Designing an antibody against an archaeal MPN domain protein

The target is an MPN domain-containing protein from unclassified Theionarchaea. Its site is mostly helical, mixing hydrophobic and polar side chains, and includes the end of the chain.

Target sequence: MFLNQEQFRVILLDSKKRLIRTCIVSIGSLNAATVHPRDVYRPAITYGAASLILVHNHPSGDPTPSDQDILLAQQLYMCGSILDITVSDHAIIGTEGFVCLKEQELI

Starting antibody Fv: VH: EVQLVESGGGLVQPGGSLRLSCAASGYTFSDYDIHWVRQAPGKGLEWIGGILLWIGKSIFSPKFKGRFTISADTSKNTAYLQMNSLRAEDTAVYYCARSEFFGIIQYWGQGTLVTVSS VL: DIQMTQSPSSLSASVGDRVTITCRASSSKKSLNYHWYQQKPGKAPKLLIYSAKYRFSGVPSRFSGSRSGTDFTLTISSLQPEDFATYYCQQMNPKELPLTFGQGTKVEIK

The predicted pose of the binder on its target:
């Protein structure tokens, strides 16, 4: 299955880092994906997540984060800190690799 | 159009309390964050704190935690800054402001002056 | 707290001049995000530049921003009479509070 649209997903984890579920939060056009924090944290609260991992793809295949990706990731990280639902990382998926924003020290 | 209007400023004695209001219009109030920022006469800008309206949680500069609280009434499209134990150095113009991404402060009210003096 | 230091504190320039204001953070963290505001006397601040380089809606193209490490530069390519104001940089770090502003740079038109 080939993705030709940007998809934003959240992986919900329990207190022992076990998978609770994966939720698709947004499916966007090639030029944008829009995600409000409530779209991430409402499911996280509903399913009792202790932490989460954020994931989205770039249809271009280039996992390099845009400045808008960084702003969104930082907003979601801040919200997690306020809600005590830790953002463990934010991964951007390309064709041959990925970039993790926490490993890049951007969050 | 987006509008933010502060009110409730005035003269208050040291040790006193004051509540400022920030009435918002022209947008969906609960979708955005509200910040409070102050500016002492002739001085620069100082961030006080903010509130994430979609969850009703506030965060503060450590300097103000315990003395100031931020709240909102979504039925009135209004945010509040409660200031307690006021001191002369709290004399400033107080702005409320809206942001879509926390920390990027896009739209500012006109400000309301608080003077703390005997 | 992350301190933001602006340089210069004030300047005077003629209409048409290229003006450069620099802001430096006390920390080199990659997670820092940076914004610029303009404030005219007696008025509220207005957002000019967000994320170091993007102009906010309605901001003239003569305003630009750039980042090099912890140094952030606001440039006015051709100063206009309406650009008389004080300019503030501001940082946000999702990992720590508070948000902080630089001390301001007052731009006076000769």

Numbering is sequential along each chain. Binder residues carry VH or VL, and unprefixed residues belong to the target. All structures and effects come from computed models and their interface scores, with no experimental confirmation.

At the start, VH W54 lies against H36, P37, R38 and nearby hydrophobic residues, VH F101 covers L71 and L72, and VH F102 rests on M78. VL S31 and VL N33 hydrogen-bond to Q74. This design is the first incumbent.

Trial 1 combines VH F101->S, VH I104->L, VL N33->K and VL L97->P, and ranks far lower. The model cannot place the variant reliably. Serine removes the ring covering L71 and L72, and lysine puts a charge beside Q74, but neither can be singled out.

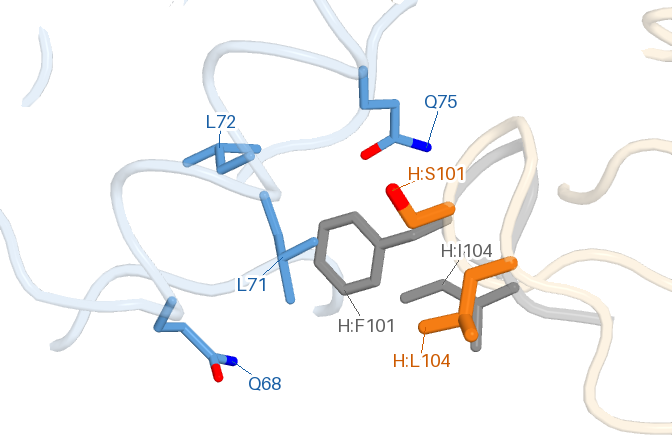
VH F101->S and VH I104->L near L71 and L72, with old side chains gray, new ones orange and target residues blue. Throughout, dashed lines are the polar contacts of just the one model drawn; the text counts only contacts that most of the models share.

Trial 2 makes VH F101->P, VH F102->L, VL S51->D and VL L97->A, and the predicted effect is strongly negative. The pose is uncertain. Losing the aromatic rings over L71 and M78 may matter, as may proline's restriction of the loop backbone.

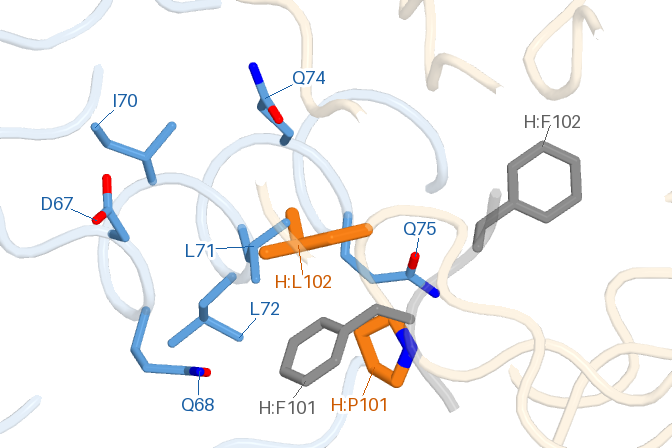
VH F101->P and VH F102->L, laid onto the earlier pose near L71, L72 and Q75.

Trial 3, with VH L52->Y, VH I59->M, VH F102->H and VL P94->H, ranks far worse. No dependable complex emerges. The original residues touch I82, M78 and Q74, so several parts of the interface may be disturbed at once.

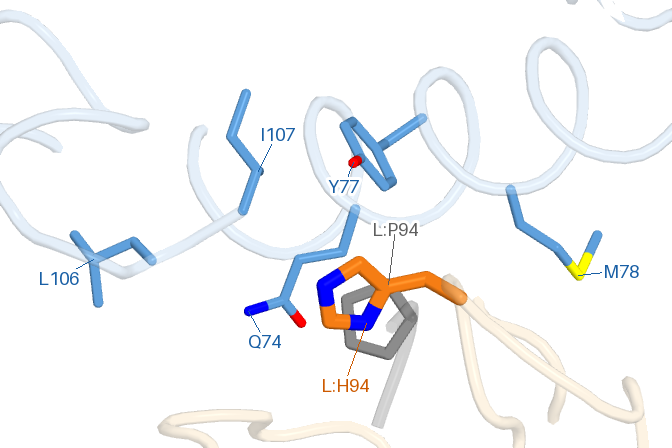
VL P94->H near Q74, Y77 and M78.

Trial 4 pairs VH F101->A with VL N33->L and is far inferior by the score. The placement is again unresolved. Alanine offers little to L71 and L72, and leucine cannot reproduce asparagine's side-chain hydrogen bond to Q74.

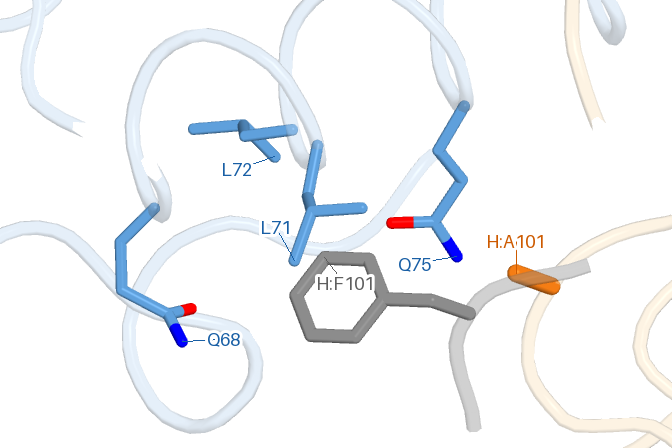
VH F101->A near L71, L72 and Q75.

Trial 5 introduces VH W54->F, VH F101->G, VL S31->T and VL K95->H, and ranks about level, leaving the incumbent in place. The smaller VH F54 still meets P37 and R38. VH G101 gives up its packing but takes over a backbone hydrogen bond to Q75 from VH F102. VL T31 loses a backbone bond to E105, while VL H95 adds a hydrogen bond to Y77. Gains and losses may cancel.

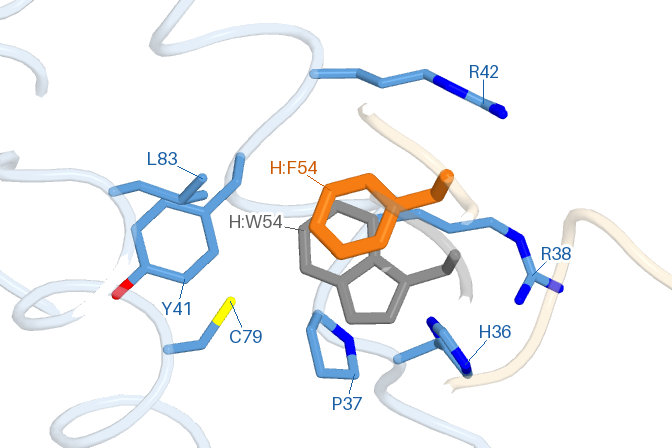
VH W54->F near P37, R38, Y41 and C79.

Trial 6 makes VH S30->D and VL Y54->R, and ranks higher. VH position 30, previously without a steady contact, forms a backbone hydrogen bond to R38. VL R54 loses tyrosine's hydrogen bond to D67 but stays against it. Each new charge sits near an opposite one, which plausibly helps. VH E100 also replaces VH F102 in bonding to Q75. Both substitutions enter the incumbent.

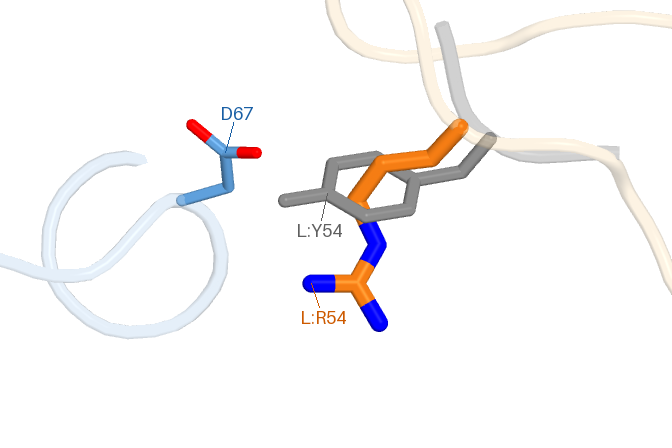
VL Y54->R beside D67.

Trial 7 applies VH W54->F and VH F101->G, and the predicted effect is negative. VH F54 loses H36 and C79, while glycine trades broad packing around L71, L72 and Q75 for a backbone hydrogen bond. Shrinking both residues probably leaves too much surface uncovered, although trial 5 tolerates the pair in another setting.

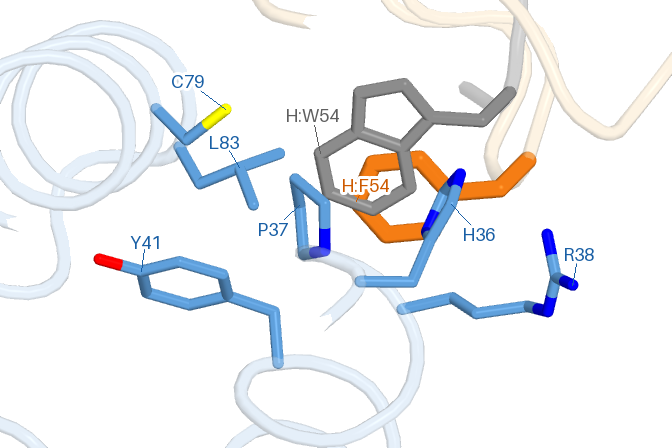
VH W54->F near H36, P37, R38 and C79.

Trial 8 combines VH W54->F, VH F102->V, VH G103->S and VL K95->H, and is superior by the score. VH F54 keeps H36, P37, R38 and C79, and VH F101 now reaches H36 and P37 too. Valine still covers M78. VH S103 hydrogen-bonds to Q75, where glycine had no steady contact, and VL H95 bonds to Y77 while retaining I107. The added polar contacts may explain the gain, though none is isolated. All four substitutions carry forward.

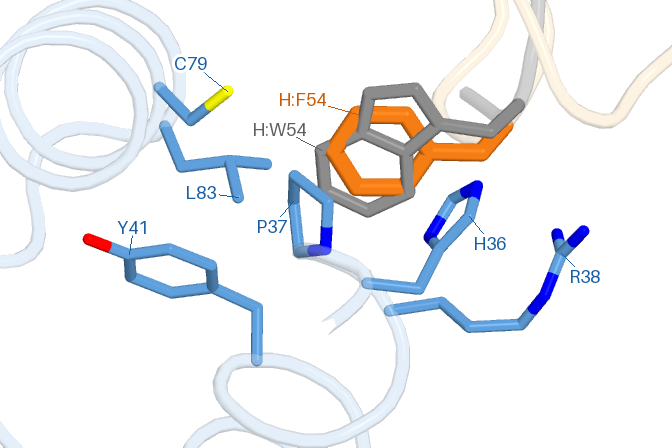
VH W54->F beside H36, P37, Y41 and C79.

Trial 9 makes VL S31->T, VL N33->M, VL S51->R and VL R54->L, and ranks far lower. VL R51 gains a salt bridge to D67, but methionine only rests against Q74, threonine loses the backbone bond to E105, and leucine loses Q68. The new charge pair apparently cannot make up for those losses.

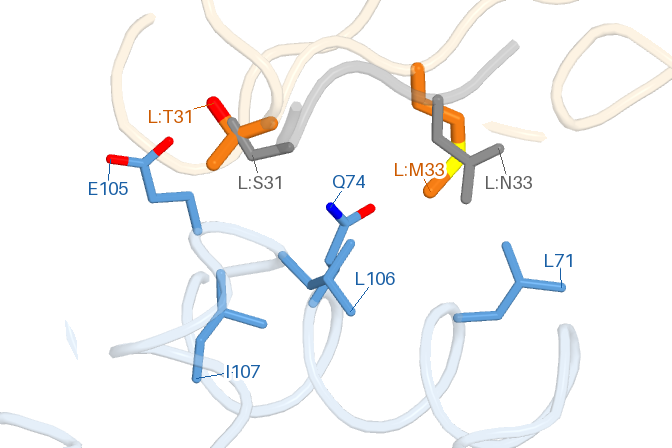
VL S31->T and VL N33->M near L71, Q74 and E105.

Trial 10, pairing VH E100->L with VL P94->I, ranks worse. Isoleucine keeps proline's contacts with Q74, Y77 and M78 and adds I107. However, both VH position 100 and VH S103 lose their hydrogen bonds to Q75, suggesting that extra hydrophobic contact is a poor exchange for satisfying this glutamine.

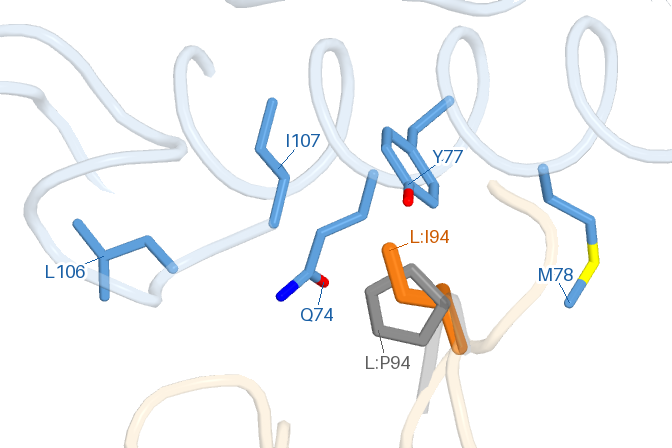
VL P94->I near Q74, Y77, M78 and I107.

Trial 11 joins VL N33->L to VL P94->I, with a strongly negative predicted effect. Leucine touches L71 and Q74 without the hydrogen bond, and isoleucine trades M78 for I107. The unchanged VL S31 also loses its backbone bonds to Q74 and E105, so the disturbance seems to spread along the loop.

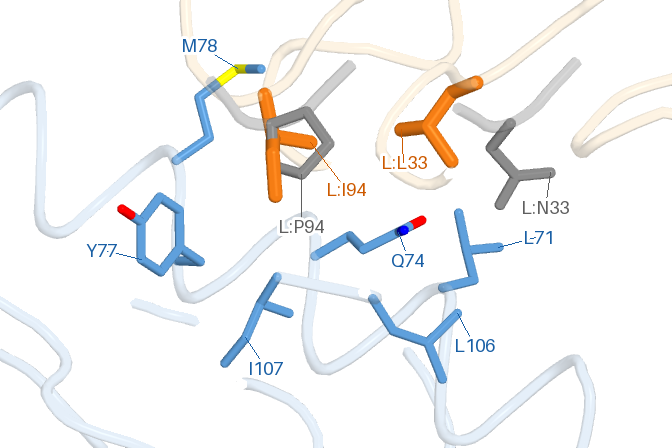
VL P94->I and VL N33->L near L71, Q74 and Y77.

Trial 12 makes VH I55->V and VL N33->L, and is far inferior by the score. Valine retains L83 and adds I45. Leucine again forfeits the Q74 hydrogen bond, and VL S31 loses E105 and L106. The recurring pattern points toward the VL substitution, although it is never tested alone.

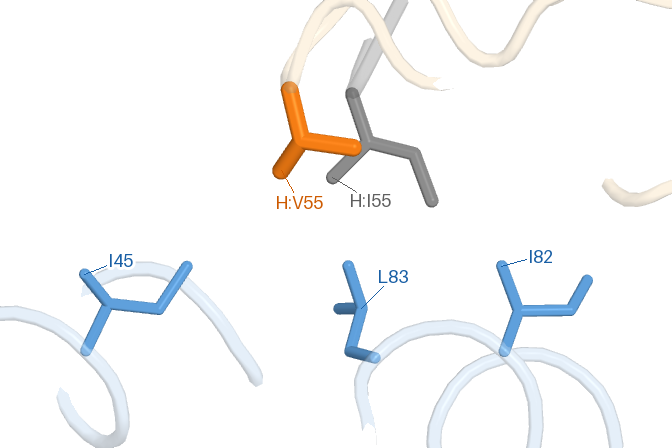
VH I55->V near I45, I82 and L83.

Trial 13 brings VL K30->R, VL N33->F, VL R54->S and VL P94->Y, and ranks far worse. Arginine bonds to the E105 backbone and both rings find contacts, but serine leaves D67 and Q68, and the antibody shifts. Hydrogen bonds to Q74 from VL positions 31 and 33 disappear, as does that from VH S103 to Q75. The rings may be too bulky for the original arrangement.

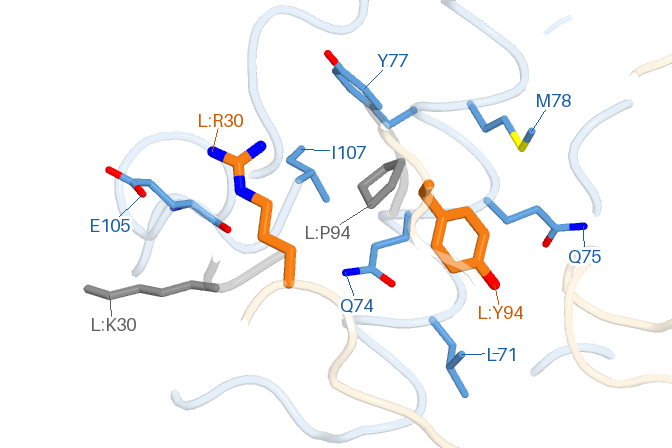
VL P94->Y and VL K30->R near Q74, M78 and E105.

Trial 14 combines VH D30->E, VH F54->L, VH V102->A and VL S31->L, and ranks far lower. With no trustworthy pose, the cause stays open. Candidates include reduced cover over P37 and M78, and crowding where serine approaches Q74 and E105.

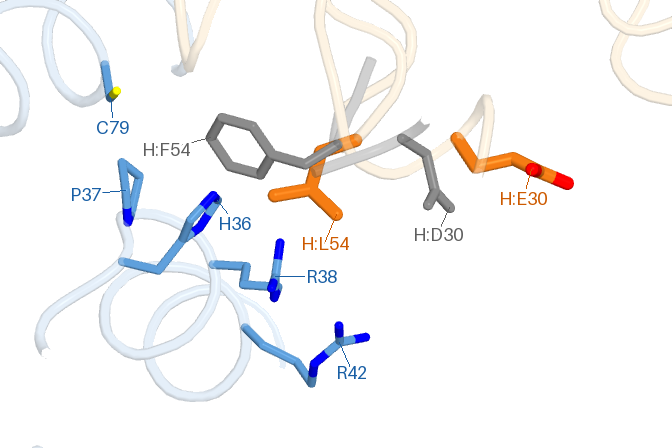
VH F54->L and VH D30->E near H36, P37 and R38.

Trial 15 makes VH I55->R, VL K53->L, VL P94->R and VL E96->R, and the predicted effect is strongly negative. The model settles on no clear placement. Leucine cannot keep lysine's salt bridge to D67, and arginines may be poorly suited to positions that face L83 and M78.

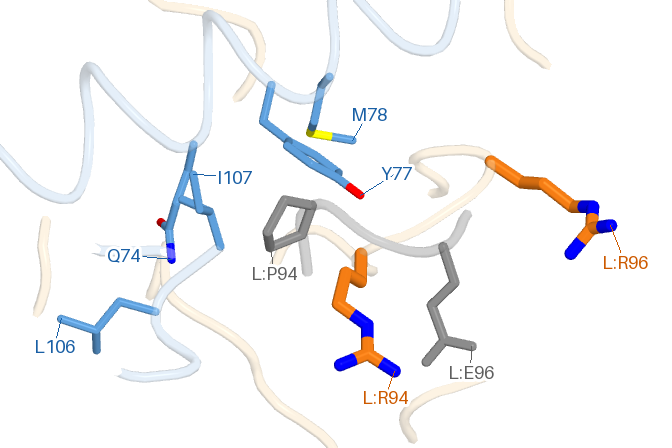
VL P94->R and VL E96->R, laid onto the earlier pose near Q74, Y77 and M78.

Trial 16 pairs VH E100->L with VL S31->T and ranks lower. Leucine touches A32 and this time keeps the backbone bond to Q75. Threonine retains Q74 and adds I107 but loses the backbone bond to E105. Since trial 5 tolerates that loss, removing the glutamate may contribute, though the contacts do not show how.

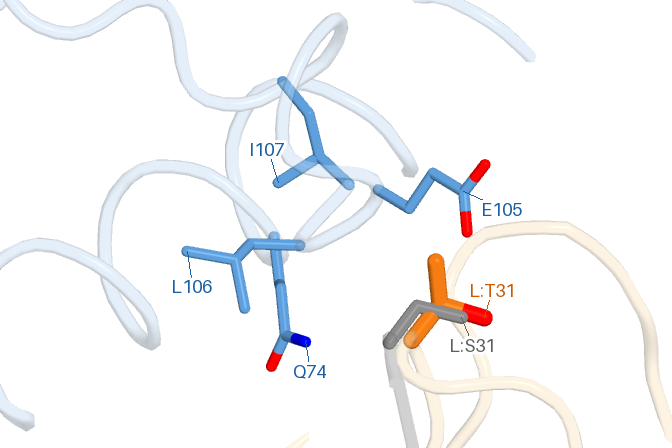
VL S31->T near Q74, E105, L106 and I107.

The best design is the incumbent from trial 8, which ranks far higher than the start and has a confidently predicted interface. It carries VH S30->D, VH W54->F, VH F102->V, VH G103->S, VL Y54->R and VL K95->H.

Final sequence: VH: EVQLVESGGGLVQPGGSLRLSCAASGYTFDDYDIHWVRQAPGKGLEWIGGILLFIGKSIFSPKFKGRFTISADTSKNTAYLQMNSLRAEDTAVYYCARSEFVSIIQYWGQGTLVTVSS VL: DIQMTQSPSSLSASVGDRVTITCRASSSKKSLNYHWYQQKPGKAPKLLIYSAKRRFSGVPSRFSGSRSGTDFTLTISSLQPEDFATYYCQQMNPHELPLTFGQGTKVEIK

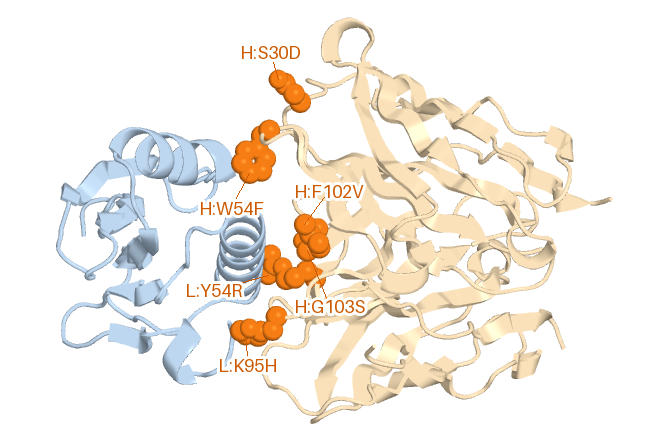
The final complex, with the target pale blue, the binder pale orange and side chains that differ from the start as orange spheres.

The predictions favor a binder that covers this target's hydrophobic patches while giving its polar residues hydrogen-bond partners. Cover comes from aromatic VH F54 and VH F101 around H36, P37 and C79, compact VH V102 and VL P94 on M78, and aliphatic VH L52, VH I55 and VH I59 on I82 and L83. Small polar side chains suit the glutamines, with VL S31 and VL N33 at Q74 and VH S103 joining the VH E100 backbone at Q75. VL H95 serves Y77 and I107. At the edges, the favored charges are complementary: acidic VH D30 and VH D31 near R38, and basic VL K53 and VL R54 near D67.

The clearest thing to avoid is replacing VL N33, since every variant that does so ranks far lower. The predictions also disfavor designs with larger residues at VL position 94 or leucine at VH position 100, and usually those that remove the VH F101 ring. These lessons all come from combined substitutions, but together they suggest that added packing seldom repays the loss of hydrogen bonds around Q74 and Q75.